# Designing a minibinder for inositol-phosphate phosphatase

The target is inositol-phosphate phosphatase from Clavibacter michiganensis.

Target sequence: MNTGVPLSLALVGTGFSYDAETRMRQGRVVTDLLGEVRDIRRIGAASLDLCDVAAGRTDACFERGLKPWDHAAGALIAAEAGARVTGTGGGPASAELLIAAHPELARALEERLERPRA

Starting binder: QKFNAKKTVKRLAKLEKESSSIAEFYEKIVSSRDALRSALQLLEYLFKKAFEEADDDDDEDAKELIEFAESILRNLAKSLKEEARSR

Structure prediction before any mutation:
């Protein structure tokens, strides 16, 4: 897992819903992030995104709309590699939000994702 | 697309047979998106089955499933962490 990567240099993984309306909302979040991170990656499976964080292929990931079985194994693997795996308000990961990264980067991403849009 | 536990086990067993060590086996898994996805699906399946066995008061079977899942998880995590070190 990568350490010491600031948000502005972070390669961030995420996924999109099969539901078009939800995907549009996710797109707005990505639009805001593109001005603040290095780049975005879309792999197509949350468990793979979490493994990529563990392996240092990406620096962070965030997901929404996941069921527990969509991320349980990946989340444990990421945590074993030293990631902070949390959700809304730094609480437990849930369908509302999952964030995984080294603790400092994870906190920066949590704060950014919870910031109201202007 | 449909997960099949027996087919997944056979595929991973073939890969293990072609490997000279447990470390090489798991390195091969994490280097292939398809193999890694299959291993993760198997791991999720084992956790679900362990929960079902514990709920039926079959704690011995649940323990065996958990130990197998934990072994897979530890080896996957080890291989991914080793990749991160080499980056």
């Amino acid at each position: 897992m990568n350490t010491g990567v600031p948000l502005s240099l972070a390669l961030v993984g995420t996924g999109f819903s099969y539901d078009a309306e939800t995907r549009m909302r996710q797109g707005r979040v990505v639009t805001d992030l593109l001005g603040e991170v290095r780049d975005i990656r879309r792999i197509g499976a949350a468990s793979l995104d979490l493994c990529d964080v563990a392996a240092g292929r990406t620096d962070a990931c965030f997901e929404r709309g996941l069921k527990p079985w969509d991320h349980a194994a990946g989340a444990l693997i990421a945590a074993e590699a030293g990631a902070r795996v949390t959700g809304t308000g730094g609480g437990p990961a849930s369908a509302e939000l999952l964030i995984a990264a080294h603790p400092e980067l994870a906190r920066a991403l949590e704060e950014r994702l919870e910031r109201p849009r202007a | 697309q449909k997960f099949n536990a027996k087919k997944t086990v056979k595929r991973l067993a073939k890969l293990e047979k072609e490997s000279s060590s447990i470390a090489e086996f798991y390195e091969k898994i994490v280097s292939s998106r398809d193999a890694l996805r299959s291993a993760l699906q198997l791991l999720e399946y084992l956790f679900k089955k362990a929960f079902e066995e514990a709920d039926d008061d079959d704690d011995e079977d649940a323990k065996e499933l958990i130990e197998f899942a934990e072994s897979i998880l530890r080896n996957l995590a080890k291989s991914l962490k080793e990749e991160a070190r080499s980056r």

All structures and binding effects described here are computed predictions, and none has been measured.

## The surface from target Ser47 to Ile77

What do L40K and E83Q do, given that binder Leu40 rests on target Ser47 and Cys51, and binder Glu83 forms a salt bridge with target Arg57?

Result: Predicted affinity falls sharply, with no reliable bound structure, so the starting binder remains the parent. Burying a charge and removing a salt bridge could both contribute.

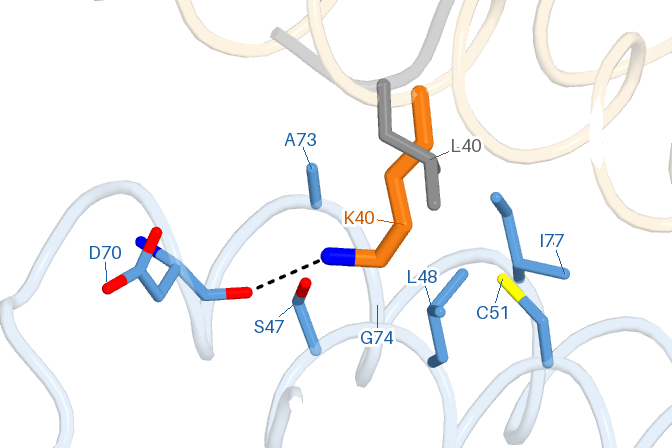
L40K near target Ser47, Leu48 and Cys51, with the old side chain gray, the new one orange and target residues blue. Dashes in these pictures mark polar contacts in a single prediction; a bond that most other predictions lack is treated as absent in the text.

What about E44N and L76I, where binder Glu44 touches target Trp69 and Ala73, and binder Leu76 touches target Ile77?

Result: The pair is predicted to be advantageous, and this variant becomes the parent. Binder Asn44 hydrogen-bonds to the backbone of target Trp69, Ala72 and Ala73, while binder Ile76 keeps the leucine's contact. A short, neutral amide may suit this backbone better than a carboxylate, though neither change is tested alone.

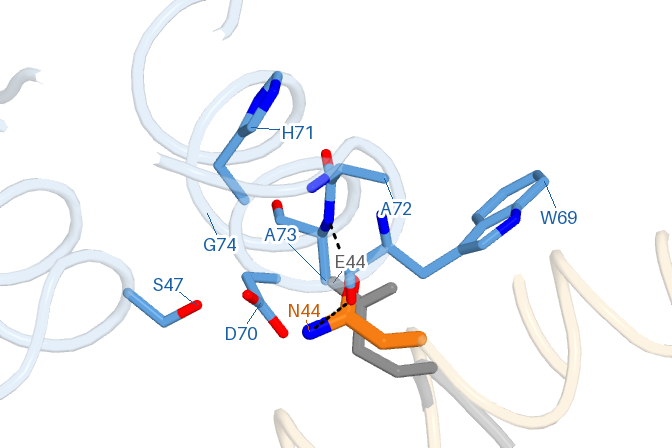
E44N beside target Trp69, Ala72 and Ala73.

How do R33K, N44V, F47L and I76Y fare? Besides revisiting both new residues, they replace binder Arg33, on target Leu48, and binder Phe47, on target Trp69, Ala73 and Leu76.

Result: This variant is far inferior by the score, and its placement is uncertain. Valine cannot make the asparagine's side-chain hydrogen bonds, which is one possible cost.

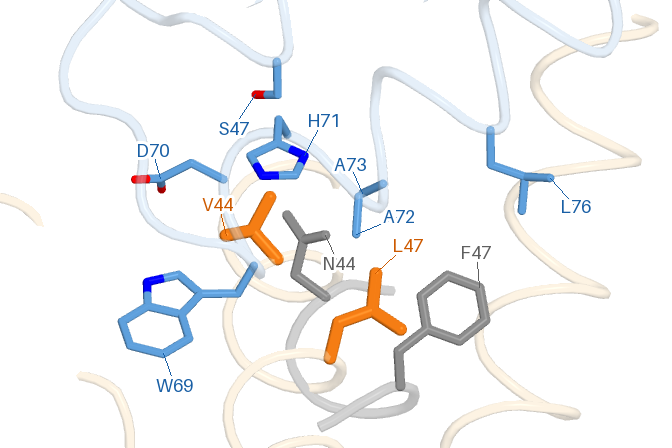
N44V and F47L near target Trp69, Ala73 and Leu76.

What follows from V30A, L40K, N44T and L73Q? Binder Val30 makes a backbone hydrogen bond to target Arg57, binder Leu73 meets target Leu76 and Ile77, and binder Leu40 and Asn44 sit as described above.

Result: The combination is predicted to be severely damaging. No dependable complex emerges, but lysine may again be a poor substitute for a packed leucine.

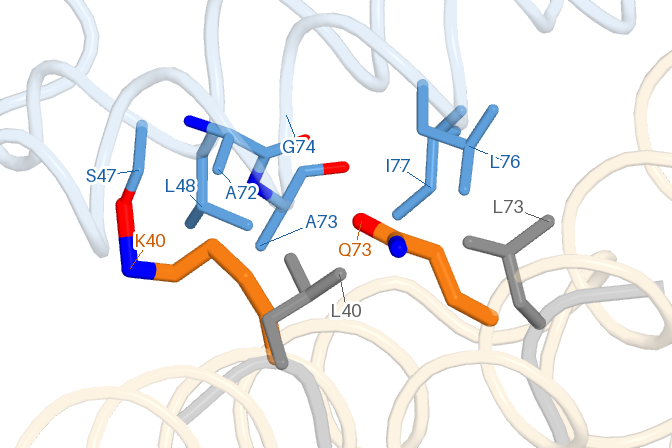
L73Q and L40K with target Ser47, Leu48, Leu76 and Ile77.

What happens with F51Y, L73V, I76H and R87Q? Binder Phe51 touches target Trp69, binder Leu73 and Ile76 share target Ile77, and binder Arg87, in a loop, hydrogen-bonds to the backbone of target Ala55.

Result: Predicted affinity is much lower, and the binding mode is unresolved. The more polar histidine might weaken the hydrophobic cover over target Ile77.

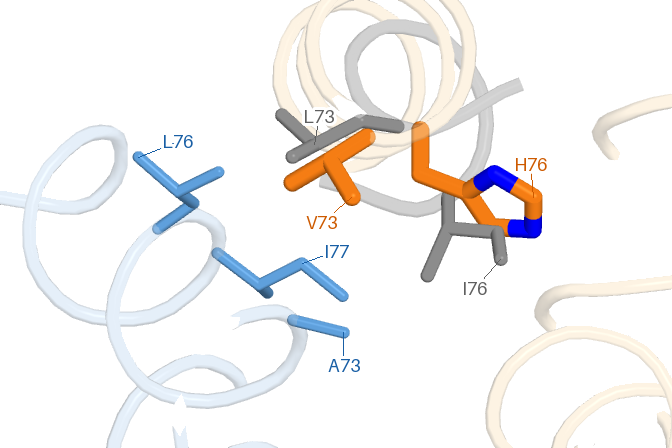
L73V and I76H beside target Ala73, Leu76 and Ile77.

How does the parent respond to R33Q, L36F, L43G and L73F? Binder Arg33 and Leu36 lie against target Leu48, binder Leu43 against target Ala73, and binder Leu73 against target Leu76 and Ile77.

Result: Predicted affinity falls steeply, leaving no trustworthy arrangement. Glycine removes a packing side chain and may loosen binder helix 3, while the phenylalanines may crowd their neighbours.

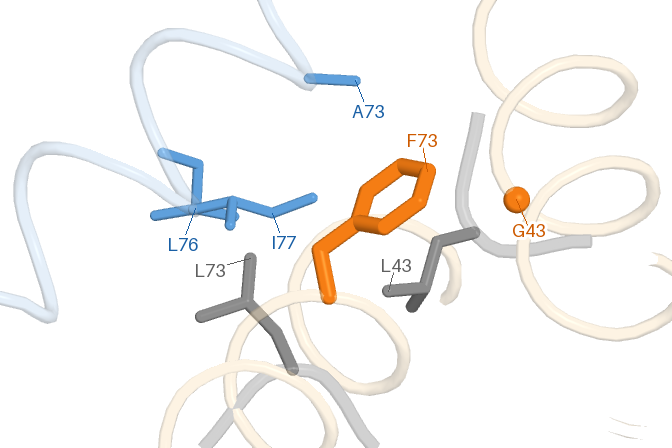
L73F and L43G near target Ala73, Leu76 and Ile77.

## Around target Leu48 and Leu76

What is the effect of R37V, L40Q, K48L and A84M? The binder's Arg37, Leu40, Lys48 and Ala84 touch target Leu48, Cys51, Trp69 and Ala55, respectively.

Result: By the score, the variant is greatly inferior. Binder Gln40 hydrogen-bonds to the backbone of target Ser47 and Gly74, and binder Val37 and Met84 still make contact. However, binder Leu48 has no stable partner, and hydrogen bonds from binder positions 30, 84 and 87 disappear. The new bonds probably cannot repay these losses and the burial of a polar group.

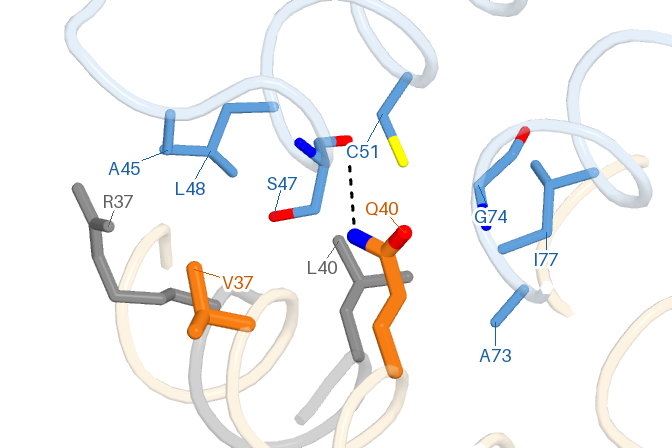
L40Q and R37V among target Ser47, Leu48, Cys51 and Gly74.

Where do L36E, R37Q, F51M and A77R lead? Binder Leu36 and Arg37 contact target Leu48, binder Phe51 meets target Trp69, and binder Ala77 adjoins target Glu80.

Result: These changes are predicted to be highly damaging and yield no credible complex. A carboxylate against hydrophobic target Leu48 is a plausible liability.

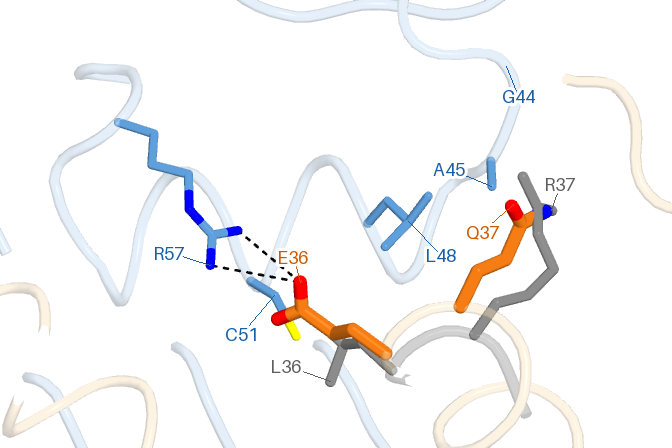
L36E and R37Q near target Ala45, Leu48 and Cys51.

What comes of R33A, L36V, K48M and L73E? Binder Arg33 and Leu36 share target Leu48, binder Lys48 lies along target Trp69, and binder Leu73 covers target Leu76 and Ile77.

Result: Predicted affinity is far lower, with no clear docking position. Shorter side chains may uncover target Leu48, and glutamate would bring charge to a nonpolar patch.

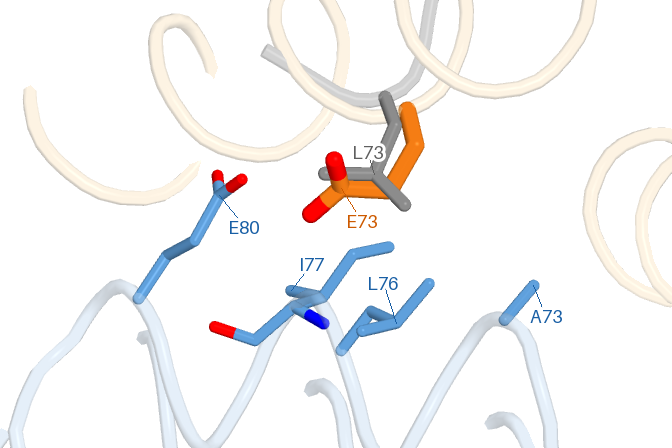
L73E beside target Leu76, Ile77 and Glu80.

What happens with A5P, F51Y, L73T and A77G? Binder Ala5, in helix 1, has no lasting target contact, while binder Phe51, Leu73 and Ala77 touch target Trp69, Leu76 and Glu80, respectively.

Result: Predicted affinity rises, and all four changes join E44N and L76I in the new parent. Binder Tyr51 adds target Pro68 to its contacts, and binder Thr73 adds target Ala73. Binder Gly77 only grazes target Ile77, and binder Pro5 stays unengaged.

Elsewhere, binder Leu40, Phe47 and Glu70 gain target Leu48, Ala72 and Leu76, respectively, although binder Leu36 leaves target Cys51 and hydrogen bonds to target Arg57 and Trp69 are lost. Smaller residues on binder helix 4 may let the interface settle differently, but no single change can be credited.

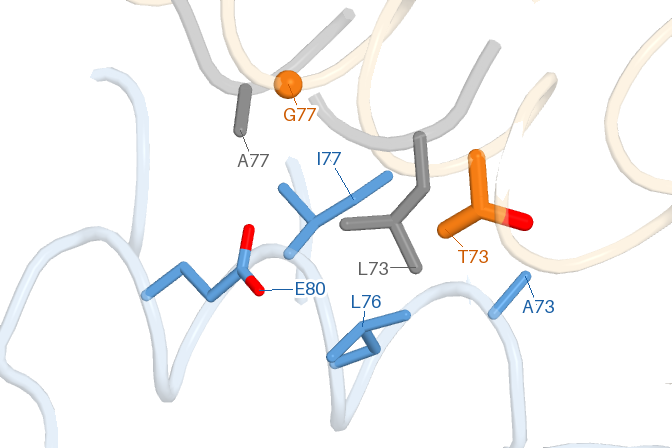
L73T and A77G with target Ala73, Leu76, Ile77 and Glu80.

## Around target Cys51 and Ile77

How do L40K, N44V, F47H and Y51I compare with this parent? Binder Leu40 now spans target Ser47, Leu48 and Cys51, while binder Asn44, Phe47 and Tyr51 gather around target Trp69.

Result: The variant is far inferior by the score and cannot be placed reliably. Every variant carrying L40K fares this way, although disturbed packing around target Trp69 could matter too.

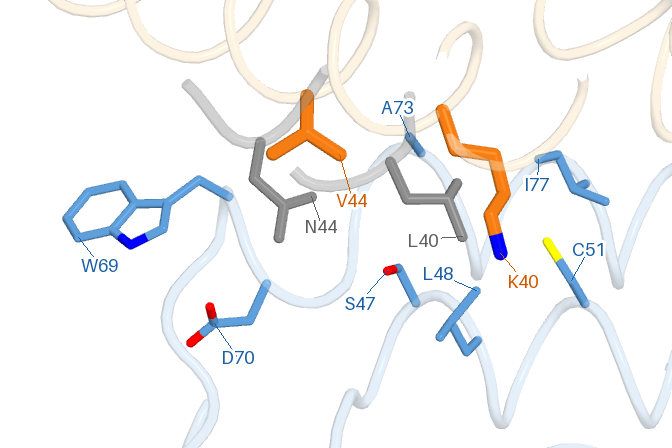
L40K and N44V near target Ser47, Cys51, Trp69 and Asp70.

What about E64A and L80Y, where binder Glu64 has no consistent target partner and binder Leu80 rests on target Cys51?

Result: Predicted affinity falls a long way. Binder Tyr80 reaches target Cys51, Ala54, Ala55 and Ile77, and binder Ala64 remains unengaged. Meanwhile binder Asn44 loses target Asp70, and binder Arg74 loses target Leu76 and Glu80. The larger ring may shift the binder, gaining local contacts at the expense of distant ones.

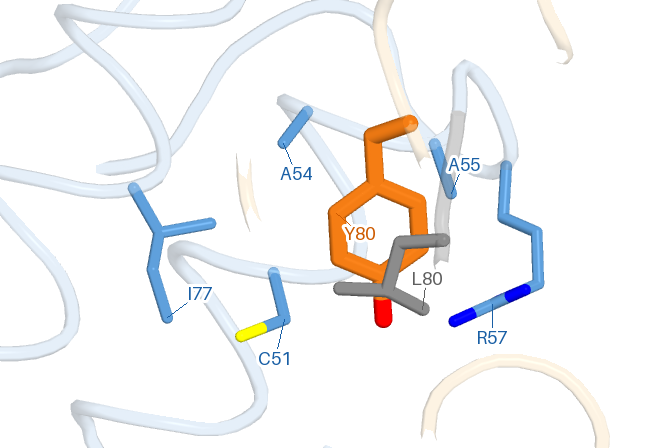
L80Y among target Cys51, Ala54, Ala55 and Ile77.

What do R37T and G77N do, when binder Arg37 merely brushes target Ile43, Gly44, Ala45 and Leu48, and binder Gly77 skims target Ile77?

Result: The pair is predicted to be very damaging, with no convincing bound structure. Such light contacts do not explain the size of the loss.

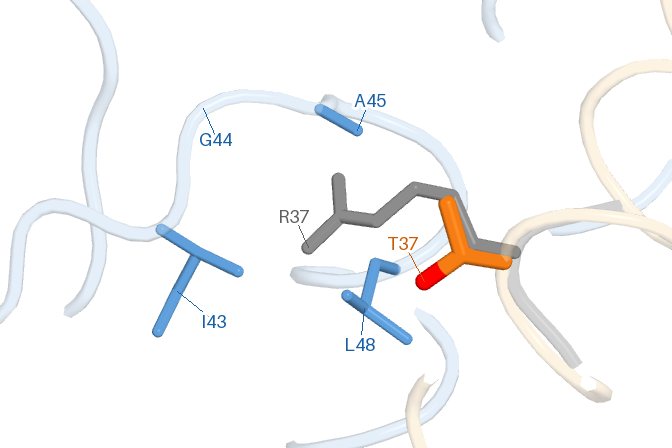
R37T beside target Ile43, Gly44, Ala45 and Leu48.

How do R37V, Y51I, T73K and A84V fare? Along with binder Arg37, they replace binder Tyr51 on target Pro68 and Trp69, binder Thr73 on target Ala73, Leu76 and Ile77, and binder Ala84 on target Ala55.

Result: Predicted affinity is much lower, and the complex is uncertain. Lysine at binder position 73 may, like glutamate, be ill suited to its nonpolar neighbours.

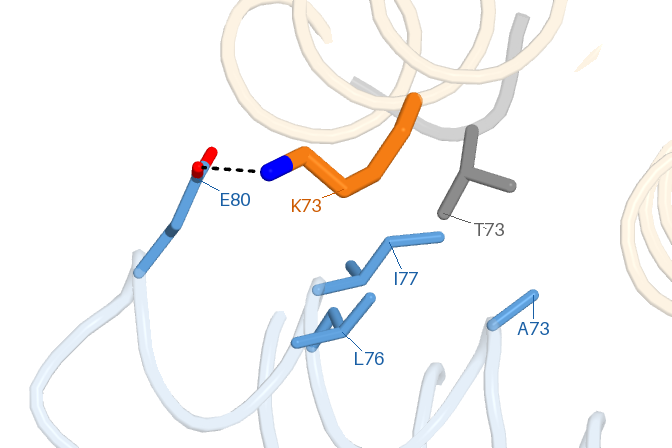
T73K near target Ala73, Leu76, Ile77 and Glu80.

## Around target Trp69

What follows from N44Y and K48I, given that binder Asn44 touches target Trp69 and Asp70, and binder Lys48 leans on the same tryptophan?

Result: Predicted affinity falls heavily, and no binding mode stands out. Tyrosine may be too bulky for the asparagine's place, and isoleucine may lack the lysine's reach.

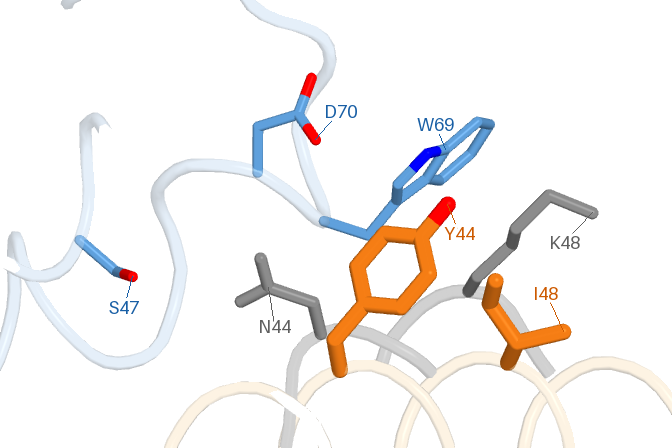
N44Y and K48I with target Ser47, Trp69 and Asp70.

What is the effect of R33M, F47W, E70V and E83K? Binder Arg33 and Glu83 form salt bridges with target Asp52 and Arg57, respectively. Binder Phe47 covers target Trp69, Ala72 and Ala73, and binder Glu70 touches target Leu76.

Result: This variant is greatly inferior by the score. Binder Trp47 keeps the phenylalanine's partners and binder Met33 touches target Leu48, but both salt bridges vanish and contact with target Leu76 thins. Lost charge pairing is a likely contributor.

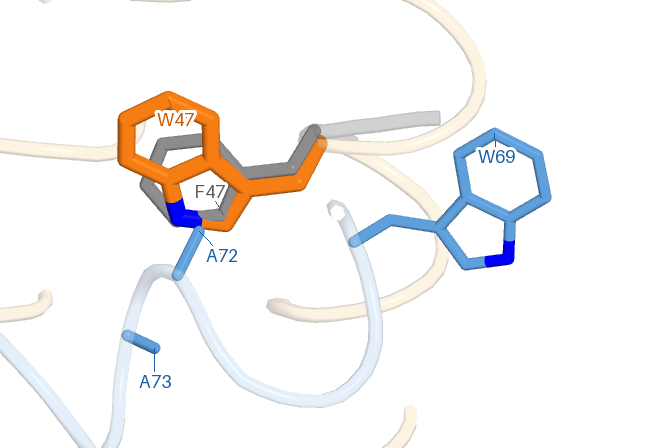
F47W beside target Trp69, Ala72 and Ala73.

## The whole interface

The best design carries A5P, E44N, F51Y, L73T, L76I and A77G, and its predicted affinity is far higher than the starting binder's, with a confidently modelled interface.

Final binder: QKFNPKKTVKRLAKLEKESSSIAEFYEKIVSSRDALRSALQLLNYLFKKAYEEADDDDDEDAKELIEFAESITRNIGKSLKEEARSR

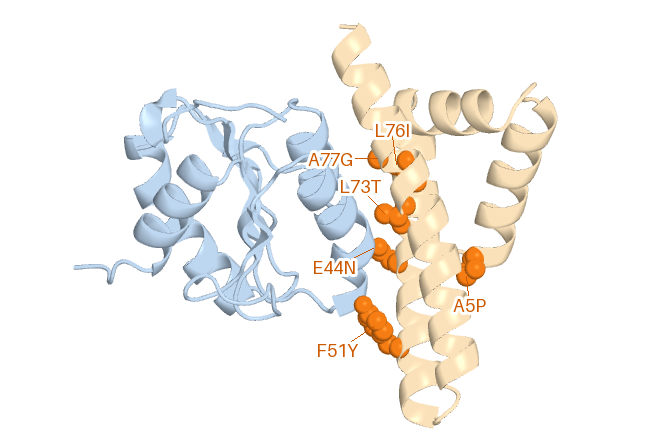
The final complex, with the target pale blue, the binder pale orange and side chains that differ from the start as orange spheres.

What does this target want from a binder? Because changes always come in groups, preferences at single positions are inferences.

On binder helix 3, the predictions favor leucines at 36, 40 and 43 over target Leu48, Cys51 and Ala73. Around target Trp69, they favor a small amide at binder position 44, aromatic rings at 47 and 51, and a long lysine at 48.

On binder helix 4, they favor compact Thr73, Gly77 and Ala84 alongside aliphatic Ile76 and Leu80. Charge is best placed where it has a partner, with binder Arg33, Arg74 and Glu83 facing target Asp52, Glu80 and Arg57, respectively.

The predictions argue against lysine or glutamine at binder position 40, charge at 36 or 73, bulky rings at 44 or 80, and breaking the salt bridges.